The surface this binder covered, on a carrier domain-containing protein from Chloroflexota, is largely hydrophobic. Leucines, isoleucines, valines and a methionine spread across short helices and loops, with polar and charged side chains among them.

The target sequence: MDYRESLRNYIQNDLLANQAGVNIGYDDDLLLSGLLNSLSVMRLVSHIQEYYRIEVPVEDVIIENFATVQALADYLKQRGI

The starting design, a 68-residue minibinder: SPEIRERLEKIMIRPRVHIRLDQYLVEEGRVTEELLEYLNERLQEIELEDPSEETENRVFEMLVEEIN

Co-folded model of the target and the binder:
């Protein structure tokens, strides 16, 4: 499975479903742009844990991992799933 | 900029505390929908003055004390 496309689809079509016409690219900043807030990051973490069957340690919940779809996909790749 | 970094770091505090609360409840054998809903509501009500580890720990400990 391509982590980037799976993550992009969830973020764009589930978390941001109420925002008409939003399309996010793999390198678009999700935090600086204001697209993700604290609530959506919480939901994203929960989704990742359930969908990919992993625990996300609190120390991994950092700006660098959640800044873009690409960064998050790289994080999942490092986790070896 | 430091101001932008601070704003972004504040975004991450509530998700981090949420994870720690979930782990605490699992370890204590106390997971219920009612308790999770209560803590989530309280977590969103609390104002965060700064994005420090001290603030994160204080918020976590305060919420744990509220349910004990």
């Amino acid at each position: 499975m391509d982590y980037r496309e799976s993550l992009r689809n969830y973020i764009q079509n589930d978390l941001l479903a109420n925002q008409a016409g939003v399309n996010i690219g793999y390198d678009d900043d999700l935090l600086l742009s204001g697209l993700l807030n604290s609530l959506s990051v919480m939901r994203l973490v929960s989704h990742i844990q359930e969908y990919y069957r992993i625990e996300v340690p609190v120390e991994d919940v950092i700006i660098e991992n959640f800044a873009t779809v690409q960064a998050l996909a790289d994080y999942l790749k490092q986790r070896g799933i | 900029s430091p101001e932008i970094r601070e704003r972004l770091e504040k975004i991450m505090i509530r998700p981090r505390v949420h994870i720690r609360l979930d782990q605490y409840l699992v370890e204590e054998g106390r997971v219920t929908e009612e308790l999770l809903e209560y803590l989530n509501e309280r977590l969103q009500e609390i104002e965060l003055e700064d994005p420090s580890e001290e603030t994160e720990n204080r918020v976590f400990e305060m919420l744990v004390e509220e349910i004990n």

The binder's first helix lay across this patch, running from the target's Ile63 and Glu64, past Ser38, to Met42 and Val58. A script chose mutations to the binder, and each candidate was compared with its parent, the best design up to then. All structures and binding changes here were computed by a structure prediction model, not measured.

The first candidate was Pro15His + Glu56Gln, and predicted binding went sharply down. Pro15 had rested against the target's Ser38, Val41 and Met42, while Glu56 only grazed Val58. The model could not place the mutant with confidence, so neither change could be singled out.

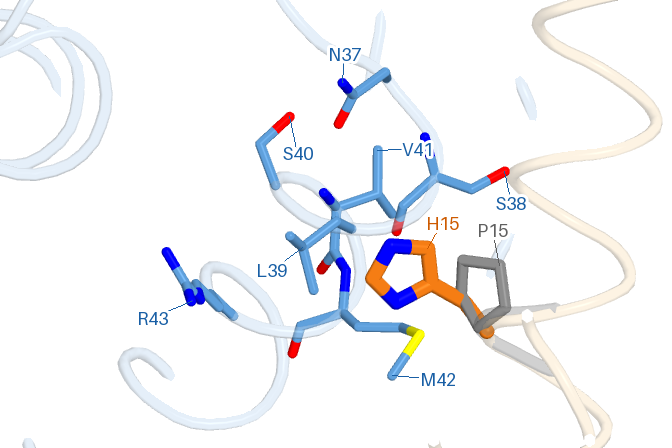
Pro15His laid onto the parent's pose near the target's Ser38, Val41 and Met42, with the old side chain gray, the new one orange and target residues blue. In every panel, a dashed line is a polar contact in that particular model; a bond that most other predictions lack is treated as absent in the text.

With Leu8Ile + Glu56Ala in place, predicted binding fell steeply. Ile8 met the target's Leu31, Leu32 and Ile63 just as leucine had, and Ala56 gave up only a marginal contact. The contacts did not explain so large a drop.

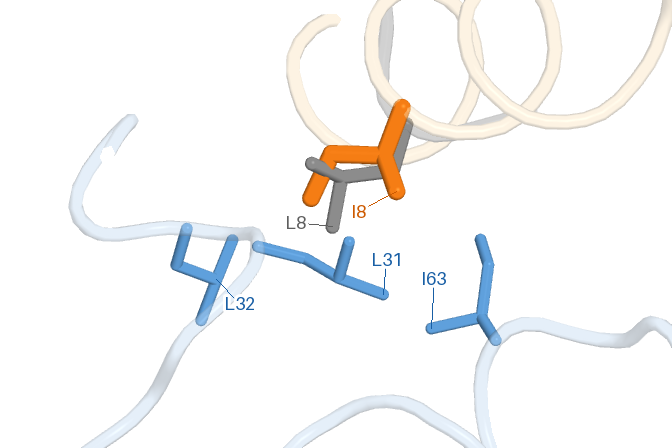
Leu8Ile beside the target's Leu31, Leu32 and Ile63.

With Leu8Trp + Ile11His, modelled binding was weaker than the parent's. Trp8 kept the target's Leu32 and Ile63 but lost Leu31. Ile11 had touched Asn37 and made a backbone hydrogen bond to Ser38; His11 instead met Leu31 and Leu32, bonding to the Leu31 backbone. The whole binder shifted, perhaps to accommodate the larger side chains.

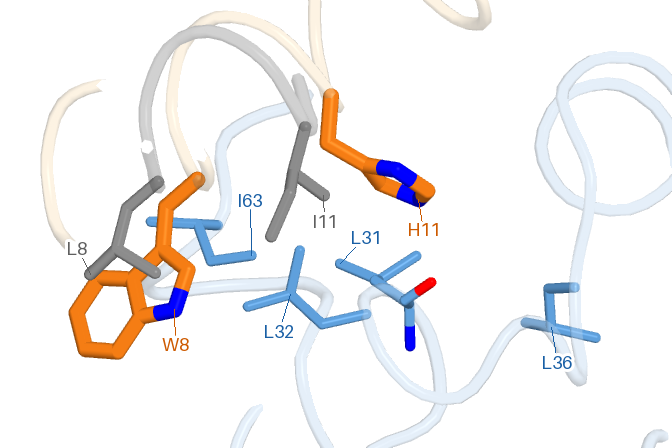
Leu8Trp + Ile11His near the target's Leu31, Leu32 and Ile63, with the parent laid onto the new pose.

What Arg5Trp + Arg16Gly did was greatly reduce predicted binding. Arg5 had lain against the target's Ile63 and formed a salt bridge with Glu64, while Arg16 had touched Val58 and Val61 and hydrogen-bonded to their backbones. Neither replacement could reproduce those polar interactions, and glycine also tends to loosen helices. No reliable placement emerged.

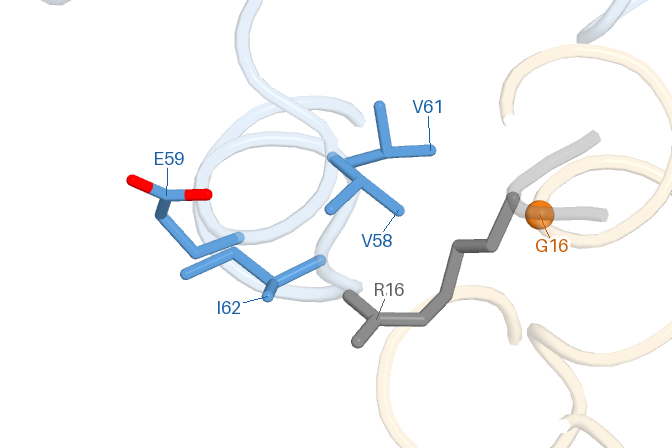
Arg16Gly laid onto the parent's pose near the target's Val58, Val61 and Ile62.

Next came Pro15Phe, and predicted binding went up. The phenyl ring kept proline's contacts with the target's Ser38 and Val41, left Met42, and reached Leu31 and Asn37. The binder's His18 gained a hydrogen bond to the Ser38 backbone, Ile11 let go of Asn37 and Ser38, and Met12 traded Phe66 for Leu31 and Ile63. The ring probably covered this partly greasy spot better, and removing a mid-helix proline may also have helped. This candidate became the parent.

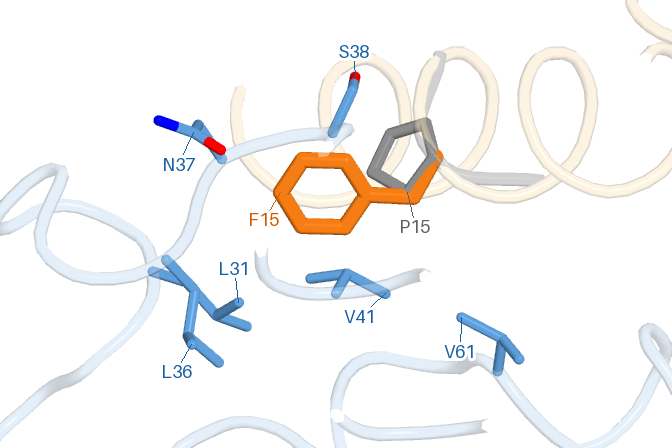
Pro15Phe among the target's Leu31, Asn37, Ser38 and Val41, with the earlier binder laid onto the new pose.

With Arg5Asn in place, computed binding dropped sharply. Short, neutral asparagine made no salt bridge with the target's Glu64 and hardly reached Ile63. This lone mutation suggested that arginine's length and positive charge secured that end of the helix.

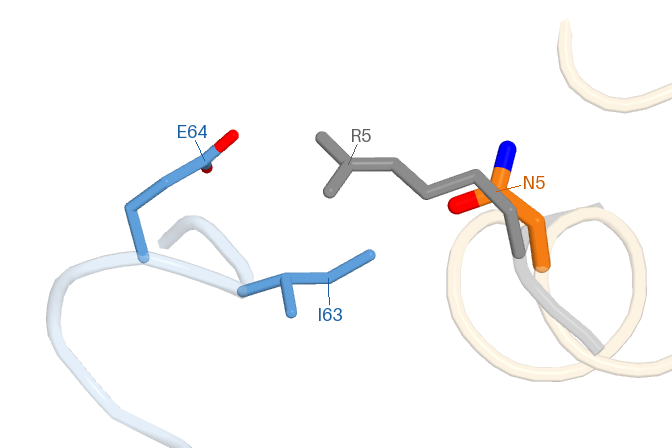
Arg5Asn beside the target's Ile63 and Glu64.

Phe15Glu was predicted to bind more weakly than the parent. Glutamate left the target's Leu31, Asn37 and Ser38 and settled among Val41, Met42, Val45 and Val61, poor company for a negative charge. The binder shifted, losing both its Arg5 salt bridge and its His18 hydrogen bond.

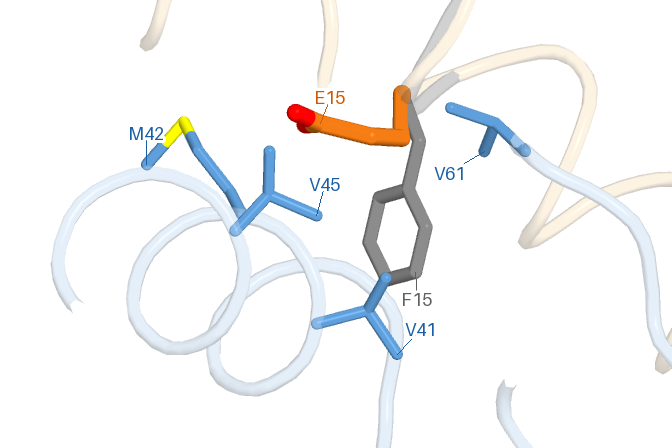
Phe15Glu near the target's Val41, Met42, Val45 and Val61, with the parent laid onto the new pose.

Arg20Tyr left predicted binding about as it was. Tyrosine leaned on the target's Val58 just as arginine had, suggesting that charge mattered little here. Elsewhere, Phe15, His18 and Ile19 reached the target's Leu36, Leu39 and Met42, respectively, to no clear benefit. The parent kept Arg20.

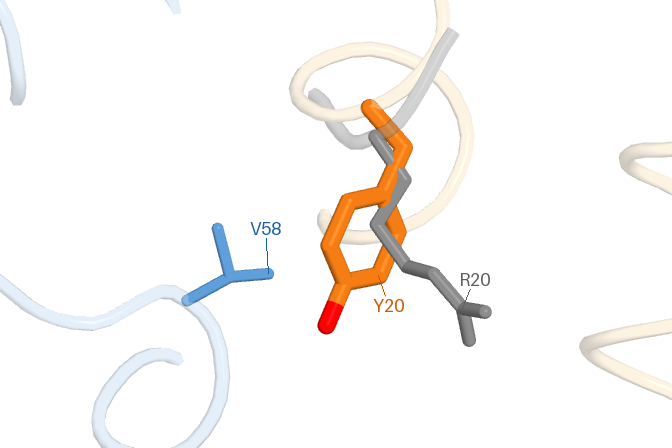
Arg20Tyr beside the target's Val58.

For Asp22Asn, predicted binding stayed put. The similarly sized side chains both touched the target's Met42, which the binder's Ile19 now also met. The negative charge seemed dispensable, but removing it gained nothing and the mutation was not kept.

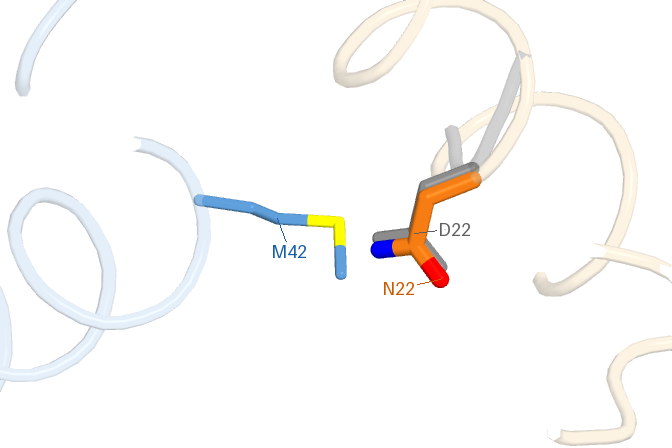
Asp22Asn beside the target's Met42.

With Arg16Leu + His18Asn in place, modelled binding fell a long way. In the parent, Arg16 hydrogen-bonded to the backbone of the target's Val61, and His18 bonded to the Ser38 backbone while touching Met42. Leucine has no side-chain donor and asparagine has no ring, so either change might have hurt. The model found no convincing way to seat this candidate.

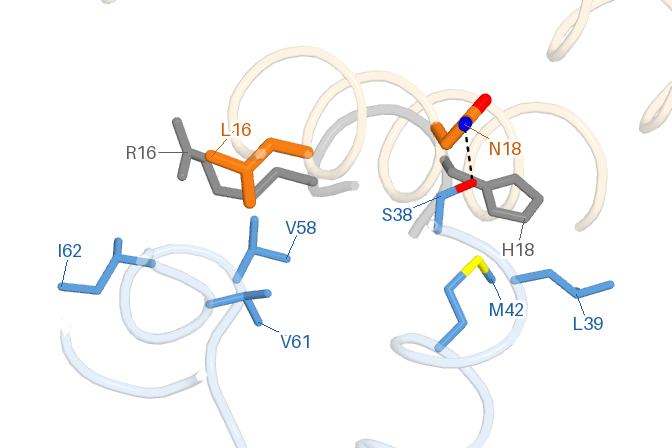
Arg16Leu + His18Asn with the target's Ser38, Met42, Val58 and Val61.

With Phe15Gln + Leu36Tyr, predicted binding was much weaker than the parent's. Gln15 sat where glutamate had, among the target's Val41, Met42, Val45 and Val61, and His18 again lost Ser38. On the binder's second helix, Leu36 had touched the target's Met42, whereas Tyr36 found no lasting partner. Both lost hydrophobic contacts could have contributed.

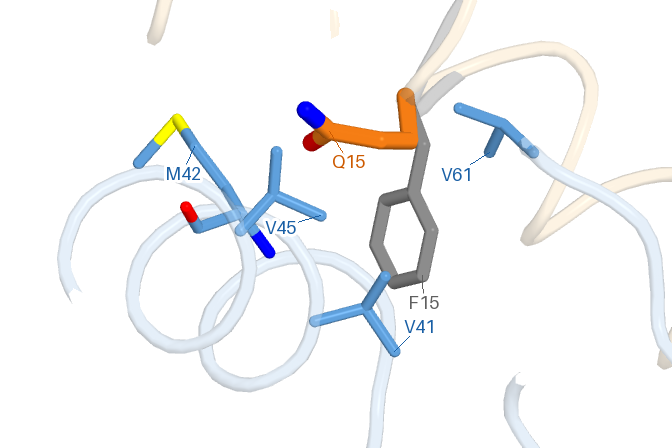
Phe15Gln near the target's Val41, Met42, Val45 and Val61, with the parent laid onto the new pose.

What Asp22His + Asn40His did was boost predicted binding. His22 stayed against the target's Met42. On the second helix, Asn40 had only brushed the target's Ser38, but His40 hydrogen-bonded to it and lay against Asn37 and Leu39. A ring with polar nitrogens suits such a mixed surface, making His40 a plausible source of the gain, though neither mutation was tested alone. Both were carried into the new parent.

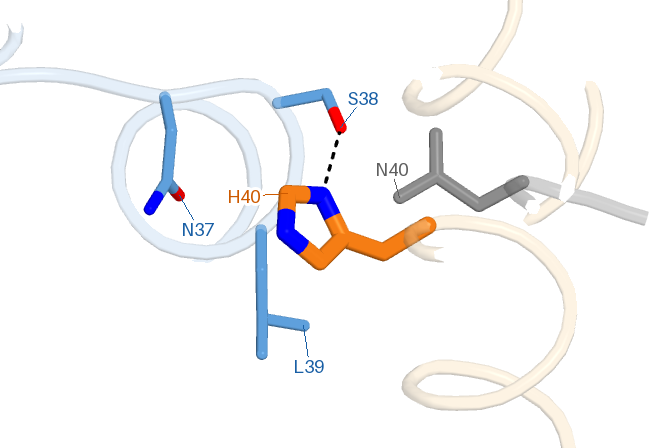
Asn40His beside the target's Asn37, Ser38 and Leu39.

Glu9Lys followed, and computed binding held steady. Glutamate had rested on the target's Ile63, which lysine only skimmed, while the binder's Ile19 picked up Val45. Tolerating a charge reversal suggested that position 9 was peripheral. Glu9 stayed.

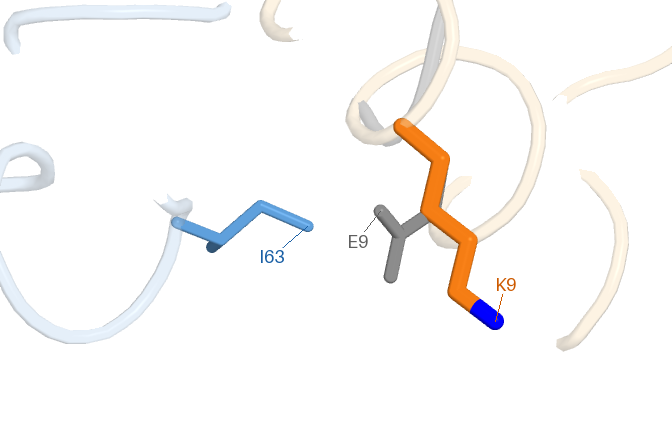
Glu9Lys beside the target's Ile63.

With Phe15His + His22Ala in place, predicted binding fell. His15 kept the target's Asn37, Ser38 and Val41 and hydrogen-bonded to Ser38, but missed the Leu31 and Leu36 that phenylalanine had reached. The binder's His18 and His40 lost their own bonds to Ser38, and little Ala22 scarcely met Met42. The new hydrogen bond apparently did not cover these losses.

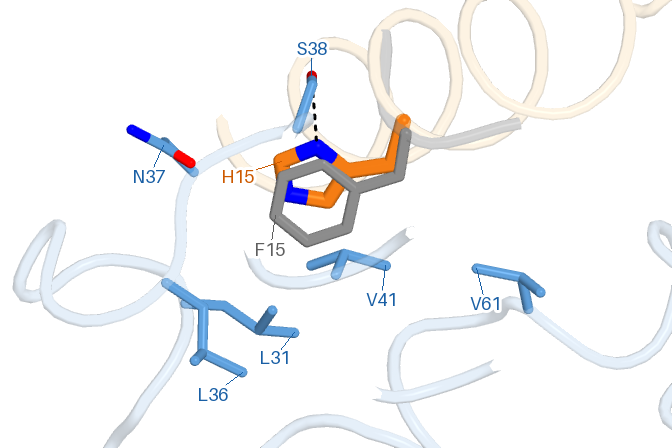
Phe15His among the target's Leu31, Leu36, Asn37, Ser38 and Val41.

With Leu36Phe, expected binding was weaker than the parent's. The ring kept the target's Met42 and added Leu39, but a salt bridge between the binder's Glu33 and the target's Arg43 disappeared. The extra bulk may have nudged the second helix, costing more than the added contact was worth.

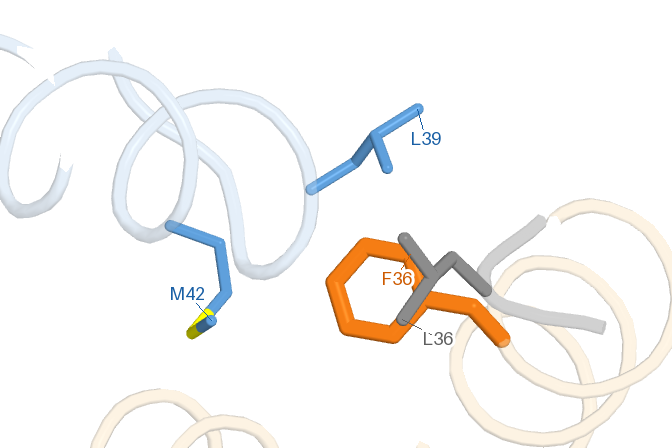
Leu36Phe beside the target's Leu39 and Met42.

Ile11Thr + Phe15His reduced predicted binding. Ile11 had been only faintly in touch with the target's Leu31 and Leu32, and Thr11 made no consistent contact. His15 again bonded to Ser38 and missed the target's Leu31 and Leu36, while His18 and His40 again lost their Ser38 bonds. The repeat cast suspicion on His15, although it was never tried alone.

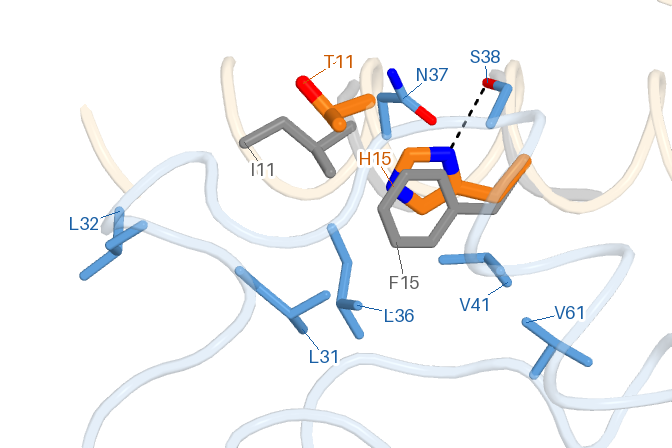
Ile11Thr + Phe15His near the target's Leu31, Leu32, Ser38 and Val41.

For Arg16Tyr, predicted binding went far down. Arginine had lain along the target's Val58 and Val61 while donating a hydrogen bond to the Val61 backbone, a combination the stiffer tyrosine presumably could not match. As with the pairs containing Gly16 and Leu16, the model could not settle on a placement, and this time only one residue had changed.

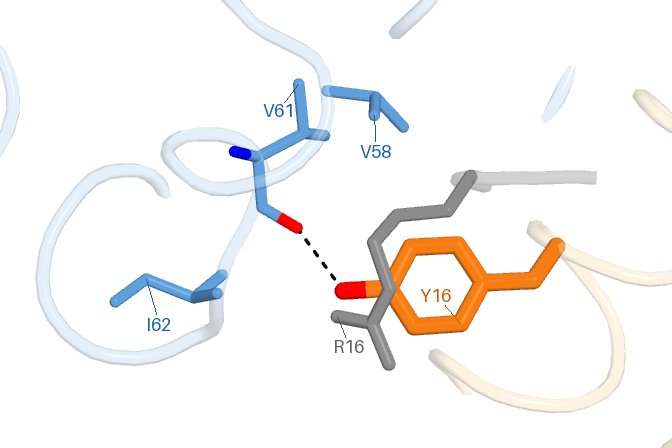
Arg16Tyr near the target's Val58, Val61 and Ile62.

The best design overall was Pro15Phe + Asp22His + Asn40His, with a confidently modelled interface and far stronger predicted binding than the start.

Its sequence: SPEIRERLEKIMIRFRVHIRLHQYLVEEGRVTEELLEYLHERLQEIELEDPSEETENRVFEMLVEEIN

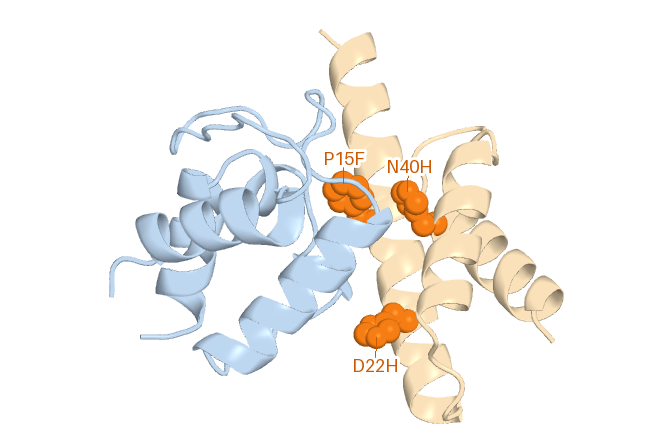
The final complex, with the target pale blue, the binder pale orange and the side chains that differ from the start as orange spheres.

For this target, the predictions favor a hydrophobic helix face held by polar anchors. Phenylalanine suits binder position 15, where it spans the target's Leu31, Leu36 and Val41, with Leu8, Met12 and Ile19 covering more of the greasy patch. Arginine is favored at position 5, for the target's Glu64, and at 16, for the Val61 backbone. Histidines at binder positions 18 and 40 supply hydrogen bonds to the target's Ser38, while His22 and a modestly sized Leu36 flank Met42, and Glu33 pairs with Arg43. Positions 9 and 20 look more forgiving.

The predictions argue against replacing either anchoring arginine, putting a polar or charged side chain at binder position 15, or an aromatic ring at 36. Changes at 8 and 56 also warrant caution, though they were only tried in pairs. Above all, they favor new contacts that leave the existing salt bridges and hydrogen bonds to the target's Glu64, Arg43, Val61 and Ser38 intact.